The target was a cyclic nucleotide-binding domain-containing protein from Syntrophobacteraceae.

Target sequence: MYILQTDLFRDLDNQIIRRFMDESEKVTFEADTILFREGDPAEYFYVFLKGQVKLSLEEGSFVAYLVSKPGEVFGWSSLLERSAYSATATSLSETRAVRIPGAKMREILESQPESAMRFYRRLAKTLGARLLKAYEAVTSVSRAHSAESHGTGQILSMDLPH

Starting binder sequence: MKKLKSYQEYVKALNSFFEQFENAEEVSEEALELLKSLVKYFKDRGEDPYTLADYFNMYILLEVDPEEAEKGKKKLKEFKKLLKEVIKEV

Every structure and binding change described here was predicted by computation, not observed experimentally.

## Candidate 1

The starting binder, the first reference, received E19K, Y59K and L62H. Glu19 had grazed the target's Tyr2, Tyr59 had rested on its Met1, and Leu62 on its Ile3, Met21 and Glu25. If these replacements were made, binding was predicted to be far poorer. No reliable pose emerged, perhaps because charged or polar groups now faced largely hydrophobic partners.

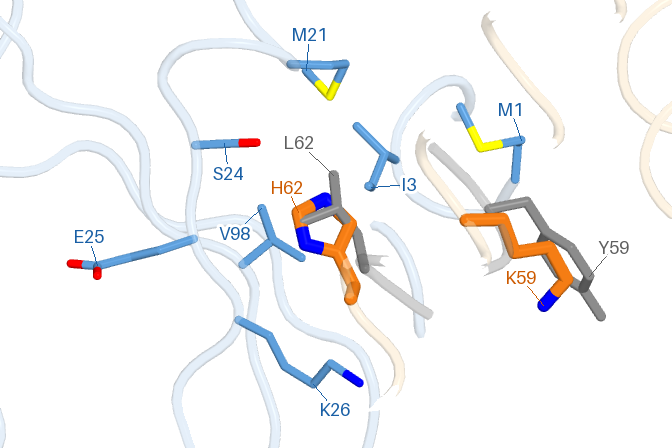
L62H and Y59K are overlaid on the reference pose near target Met1, Ile3 and Met21, with old side chains gray, new ones orange and target residues blue. Each close-up shows one of several predicted models, with close polar atoms joined by dashes; only those that persist from model to model count as bonds in the text.

## Candidate 2

N15M and Y59V changed two neighbours of the target's Met1: both had packed against it, and Asn15 had hydrogen-bonded to its backbone. With them in place, the binder was predicted to underperform the reference badly. The complex could not be placed with confidence. Methionine lacks asparagine's amide and valine lacks tyrosine's reach, so either could have loosened the hold on Met1.

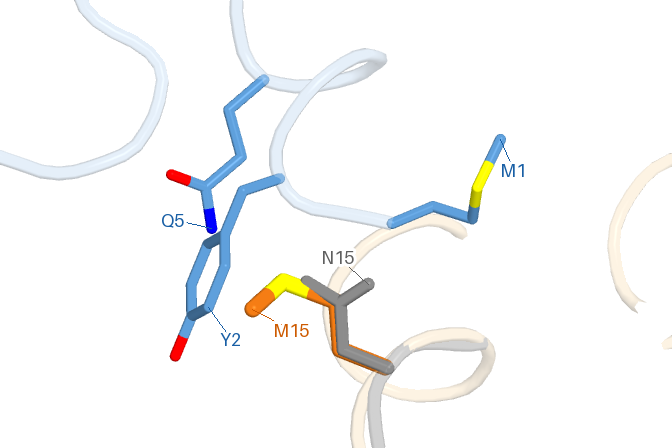
N15M is overlaid on the reference pose beside target Met1, Tyr2 and Gln5.

## Candidate 3

Next came L14M, L61Y and E63G. Leu14 had touched the target's Met1, and Leu61's backbone had bonded to its Lys26. Glu63 had lain against target Met1, Tyr2, Ile3 and Leu49, hydrogen-bonding to the backbone of Tyr2 and Ile3. The predicted effect on affinity was strongly detrimental, and the pose was uncertain. I suspected the glycine, which removes that carboxylate and tends to destabilize helices.

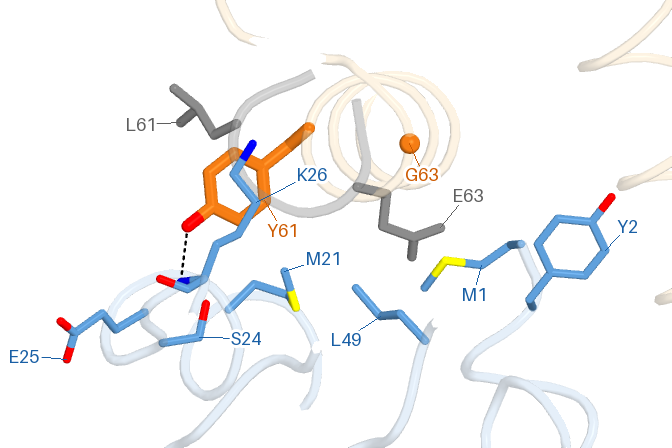
E63G and L61Y are shown near target Met1, Tyr2, Lys26 and Leu49.

## Candidate 4

F42Y, Y55V and E63D were combined. Phe42 had leaned on the target's Asn14, Tyr55 had hydrogen-bonded to Asn14 while packing with it, Leu4 and Ile17, and Glu63 had held the target's N-terminal backbone. Where these replacements were made, predicted affinity fell steeply, with no convincing pose. Valine probably left a cavity, and aspartate may have been too short to reach the backbone.

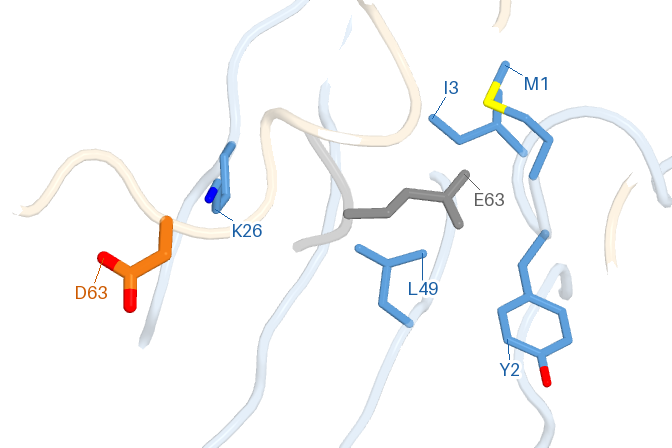
E63D is overlaid on the reference pose beside target Met1, Tyr2 and Ile3.

## Candidate 5

E19V, F42Q and E63F altered the light touch on the target's Tyr2, the ring against its Asn14 and the bonds to its N-terminal backbone, respectively. Binding was likely to be much poorer, the prediction indicated. No dependable arrangement was found. Phenylalanine cannot accept glutamate's hydrogen bonds, which again pointed to binder position 63, although it was never changed alone.

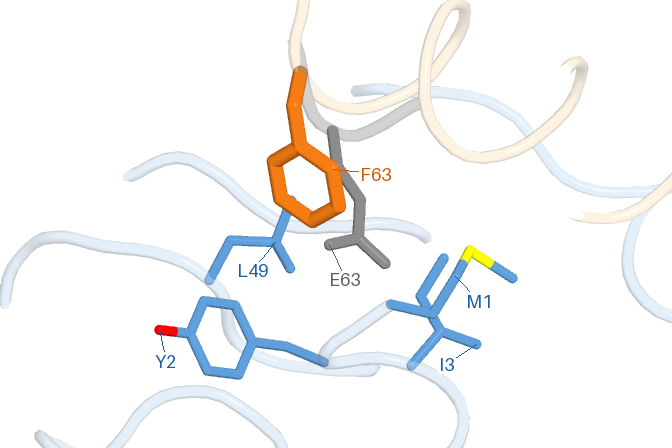
E63F is overlaid on the reference pose near target Tyr2, Ile3 and Leu49.

## Candidate 6

Y7W was paired with L62S. Tyr7 had bonded to the backbone of the target's Leu4 and nestled against Leu4, Phe9 and Arg10; Leu62 had covered target Ile3, Met21 and Glu25. With both in place, the modelled binder fell well behind the reference. Its position was unresolved. Tryptophan lacks the tyrosine hydroxyl and serine offers little hydrophobic surface, so either might have been responsible.

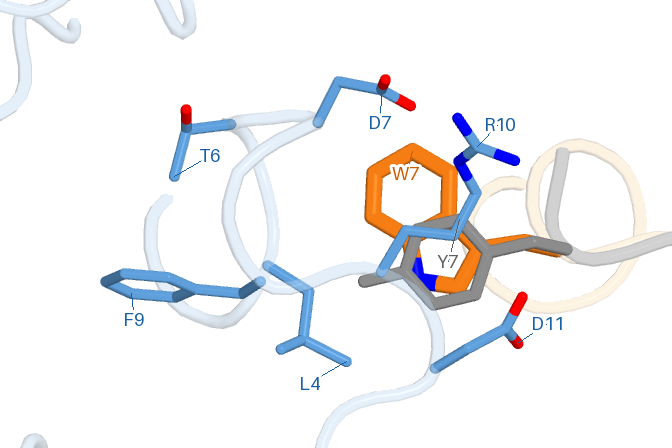
Y7W is shown among target Leu4, Phe9 and Arg10.

## Candidate 7

Y7V and M58W replaced the tyrosine bonded to the target's Leu4 and a methionine lying on its Arg18 and Met21. The expected effect on affinity was severely detrimental. Without a trustworthy pose, I could only infer that valine gave up the hydrogen bond, or that the broad indole fitted poorly.

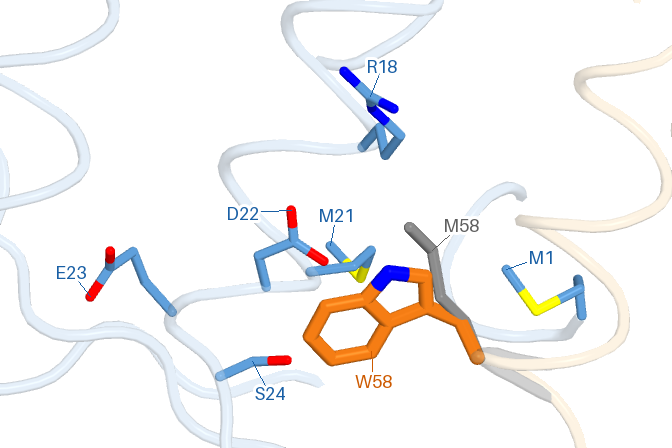
M58W is overlaid on the reference pose near target Arg18, Met21 and Asp22.

## Candidate 8

F18Y added a hydroxyl to a ring touching the target's Met1, while L62V shortened the side chain against its Ile3, Met21 and Glu25. Here computed affinity dropped sharply, and no pose was well supported. Burying a hydroxyl beside Met1 could have been costly, but the two effects could not be separated. After these candidates, the starting binder was still the reference.

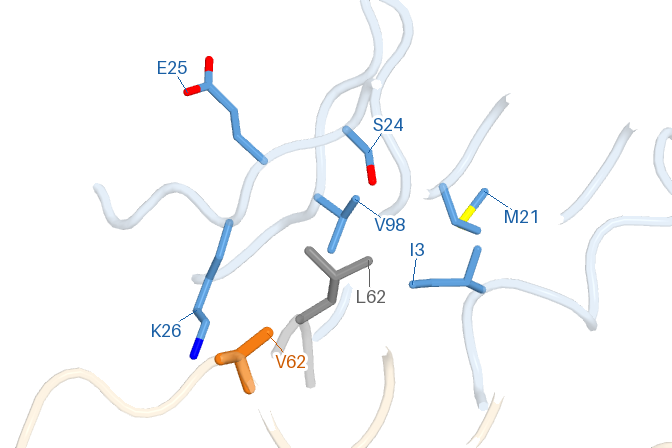
L62V is overlaid on the reference pose near target Ile3, Met21 and Val98.

## Candidate 9

Q8D accompanied Y55F. Gln8 had made no lasting contact, whereas Tyr55 had packed on the target's Leu4, Asn14 and Ile17 and hydrogen-bonded to Asn14. If both were made, binding was predicted to be better, and this became the reference.

Asp8 formed a salt bridge with the target's Arg10, and Phe55 sat among target Met1, Asn14, Ile17, Arg18 and Met21. The binder's Tyr10 and Glu47 gained hydrogen bonds to Asn14, though its Phe18 left Met1. The added charge pair, a fully nonpolar ring in a largely hydrophobic site, or both could explain the gain.

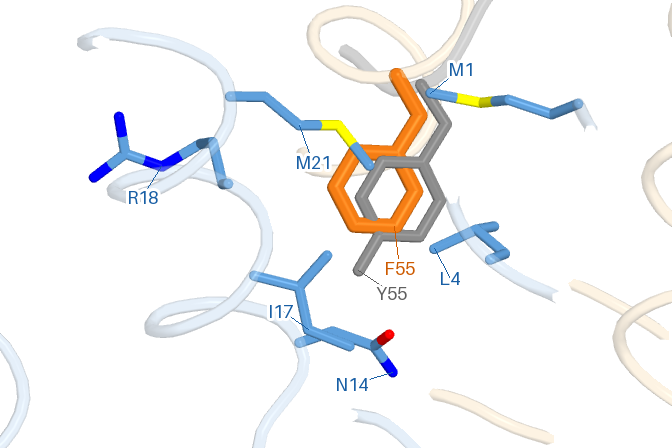
Y55F is shown among target Met1, Asn14, Ile17, Arg18 and Met21.

## Candidate 10

Y7V and D8L changed adjacent residues: Tyr7 had bonded to the target's Leu4 backbone and lain along its Arg10, with which Asp8 had paired. With these in place, the binder was predicted to trail the reference by a wide margin. No credible complex emerged, plausibly because aliphatic side chains could supply neither polar interaction.

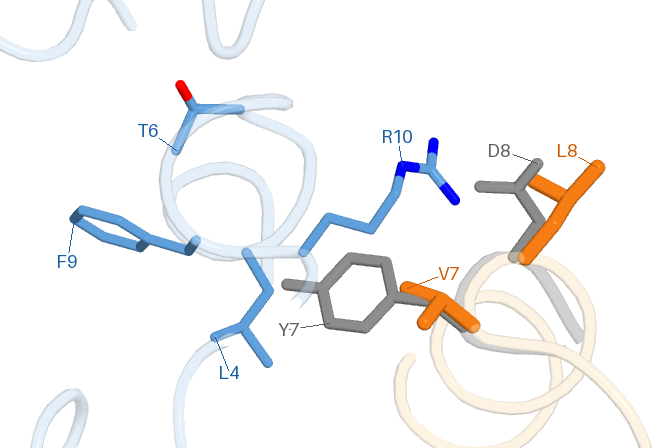
Y7V and D8L are overlaid on the reference pose near target Leu4 and Arg10.

## Candidate 11

Y41P and L61F replaced residues that had only brushed the target's Asn14 and Lys26, respectively. The predicted effect on affinity was heavily detrimental, and the pose was unreliable. Such marginal contacts did not explain it; proline may instead have disrupted the binder's second helix.

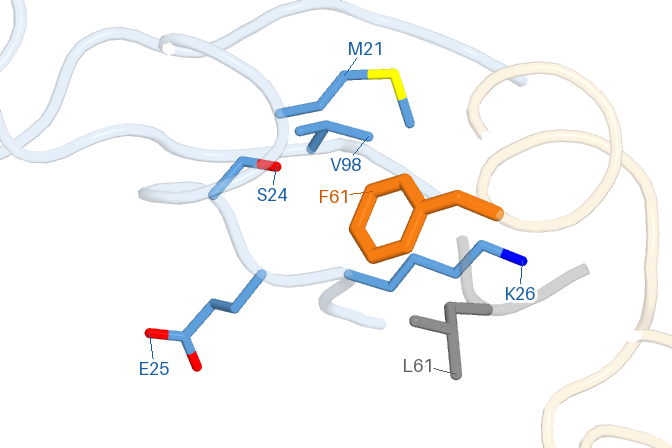
L61F is shown near target Met21, Ser24 and Lys26.

## Candidate 12

Y41H and F42L both lay near the target's Asn14, which Tyr41 had skimmed and Phe42 had pressed against. Where they were made, modelled affinity declined greatly. His41 made no persistent contact and Leu42 scarcely reached Asn14. The binder also lost Glu47's hydrogen bond to the Asn14 side chain and Leu14's contact with target Met1. The larger rings had perhaps supported this edge of the interface.

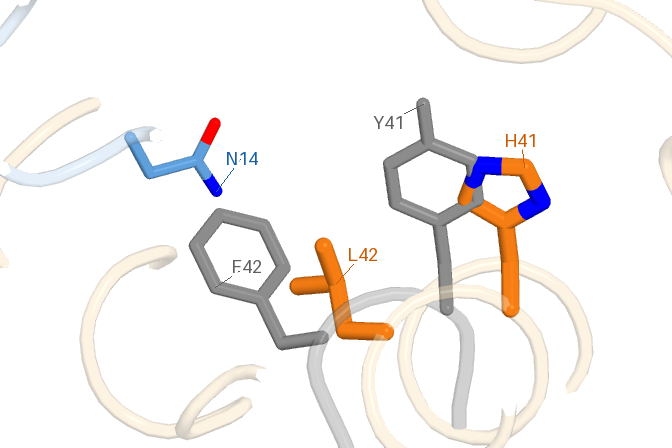
F42L and Y41H are shown beside target Asn14.

## Candidate 13

M58Y came with E68L. Met58 had rested on the target's Met21, and Glu68 had no consistent partner. With these replacements, binding was expected to be better, and the candidate became the reference, retaining Q8D and Y55F.

Tyr58 packed on target Met21 and Asp22 and hydrogen-bonded to Asp22. The binder's Thr51 gained a bond to target Gln15, and Phe55 reached target Leu4. The tyrosine's wider coverage was the more visible explanation, but Leu68, although still without steady contact, might have helped through helix stability.

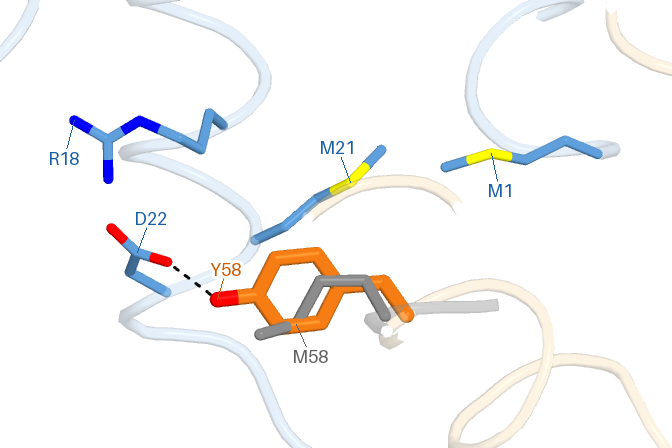
M58Y is shown near target Met21 and Asp22.

## Candidate 14

E33D, F42Y and Y58W followed. Glu33 had no regular target contact, Phe42 had lain on the target's Asn14, and Tyr58 had engaged its Met21 and Asp22. With all three in place, the binder was computed to underperform the reference substantially.

Asp33 stayed uninvolved and Tyr42 kept the Asn14 contact. Trp58 touched Met1 and Met21 but not Asp22, while Phe55 lost target Leu4 and Asp65 lost its salt bridge to target Arg96. The indole may have displaced the helix, although both Trp58 and Tyr42 had also appeared in earlier unfavourable combinations.

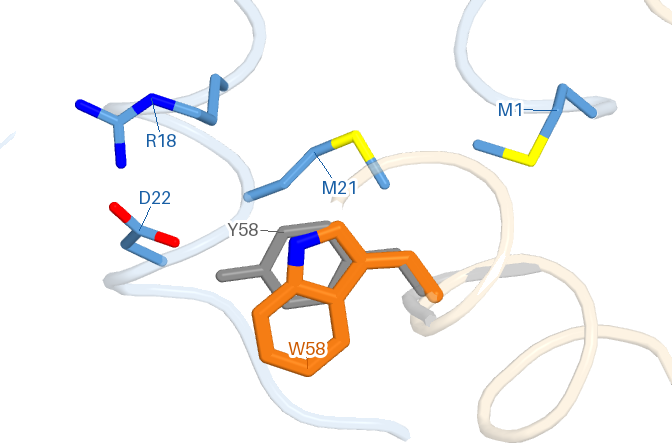
Y58W is shown near target Met1, Met21 and Asp22.

## Candidate 15

L61R, L62V and D65E were made together. Leu61 had hardly met the target's Lys26, Leu62 had packed on its Glu25, Lys26 and Val98, and Asp65 had paired with its Arg96. The predicted effect on affinity was beneficial, and all three were carried into the new reference.

Arg61 hydrogen-bonded to the backbone of target Met21 and Ser24, Val62 stayed on Lys26 and Val98, and Glu65 preserved the salt bridge. Binder Tyr58 traded its Asp22 bond for packing on Met1 and Ile3; binder Phe18 regained Met1, while Leu14 lost Met1 and Leu4. Arginine's reach to backbone carbonyls was a plausible contributor. Valine's acceptance here suggested that candidate 8 had suffered from F18Y or from different surroundings.

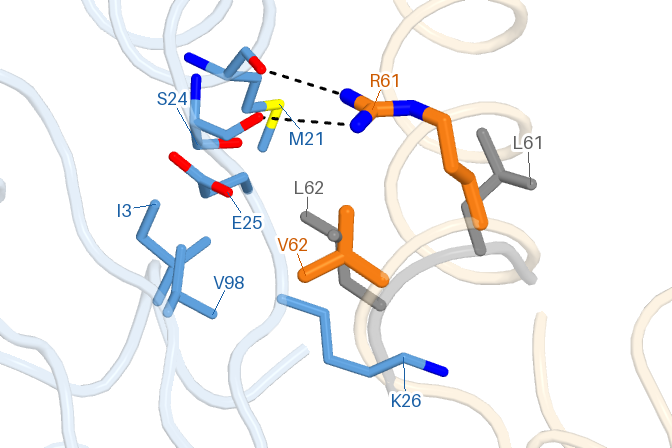
L62V and L61R are shown near target Met21, Ser24, Lys26 and Val98.

## Candidate 16

Y10H and N15D changed two hydrogen-bonding residues: Tyr10 had engaged the target's Asn14, and Asn15 its Met1 backbone. Where both were made, predicted affinity fell a long way. His10 found no stable partner, and binder Val62 left target Lys26. Asp15 kept the Met1 bond and added one to target Gln5. Histidine may have been too short, or the new charge costly to bury.

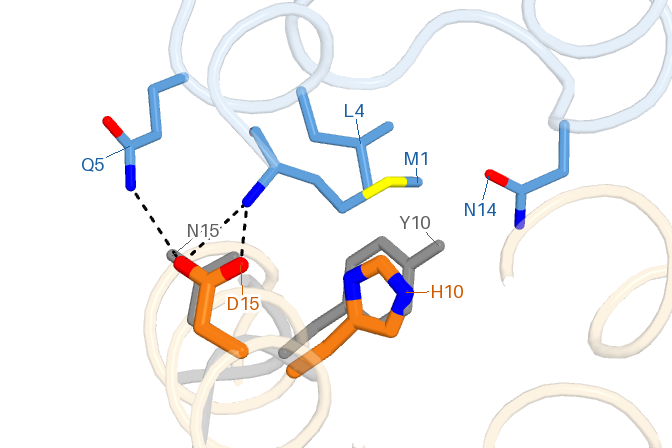
N15D and Y10H are shown near target Met1, Gln5 and Asn14.

## Candidate 17

F55M and E65F replaced the ring amid the target's Met1, Asn14, Ile17, Arg18 and Met21, and the acid paired with its Arg96. If these were made, binding was predicted to be poorer. Met55 retained Asn14, Ile17 and Met21 but lost Met1 and Arg18, while Phe65 merely packed on Arg96. Binder Leu14 returned to Met1, apparently not enough to offset the thinner packing and missing salt bridge.

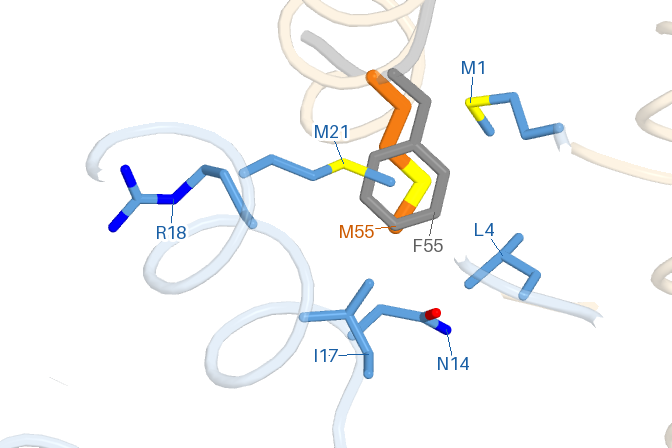
F55M is shown among target Met1, Asn14, Ile17 and Met21.

## Candidate 18

Y7N and E65D shortened the residue bonded to the target's Leu4 backbone and the one paired with its Arg96. With them in place, the binder was predicted to underperform the reference. Asn7 only grazed target Arg10 and Asp11, whereas Asp65 kept the salt bridge. Binder Tyr10 packed on Asn14, and Leu14 on Met1 and Leu4, but losing Tyr7's contacts probably outweighed these gains.

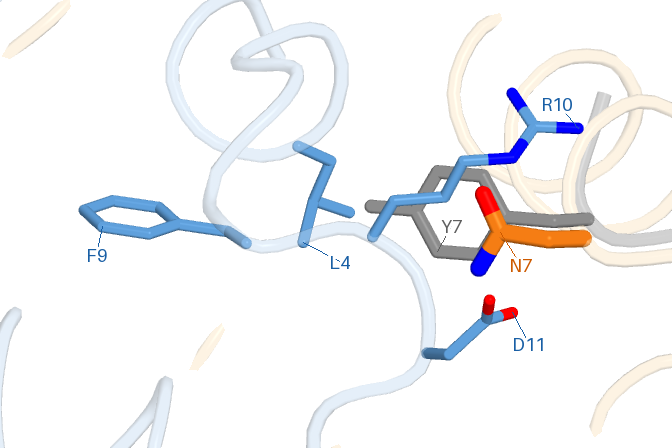
Y7N is shown near target Leu4, Arg10 and Asp11.

## What the predictions favoured

Candidate 15 was the best overall, carrying Q8D, Y55F, M58Y, L61R, L62V, D65E and E68L. Its interface was modelled with confidence, and its predicted binding was far better than the starting binder's.

Final binder sequence: MKKLKSYDEYVKALNSFFEQFENAEEVSEEALELLKSLVKYFKDRGEDPYTLADFFNYYIRVEVEPELAEKGKKKLKEFKKLLKEVIKEV

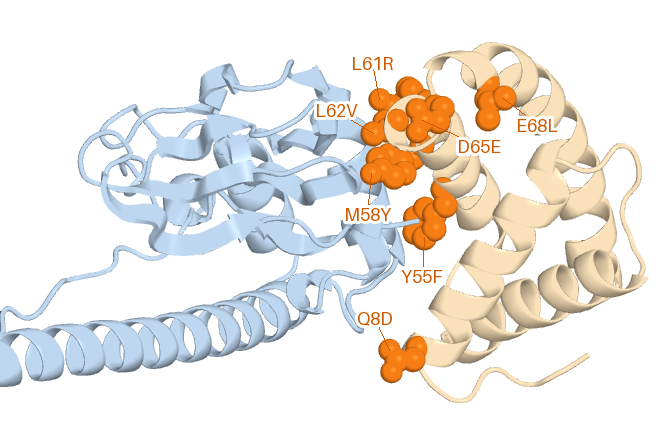
The final complex shows the target in pale blue, the binder in pale orange and the replaced side chains as orange spheres.

Since replacements always came in groups, individual preferences remained inferences. The predictions favoured an aromatic core, with binder Phe18, Phe55, Tyr58 and Tyr59 around the target's Met1, and Phe55 and Tyr58 also covering its Met21. They favoured side chains able to hydrogen-bond to exposed target backbone: Tyr7 to Leu4, Asn15 to Met1, Glu63 to Tyr2 and Ile3, and Arg61 to Met21 and Ser24.

At the edges, acids at binder positions 8 and 65 suited the target's Arg10 and Arg96. Binder Tyr10, Phe42 and Glu47 held target Asn14, and a modest aliphatic residue at 62 fitted against target Val98.

The predictions argued against replacing the binder's Tyr7, Phe42, Tyr59 or Glu63, giving up the ring at 55, or introducing tryptophan at 58, polar residues at 62 or proline in the second helix.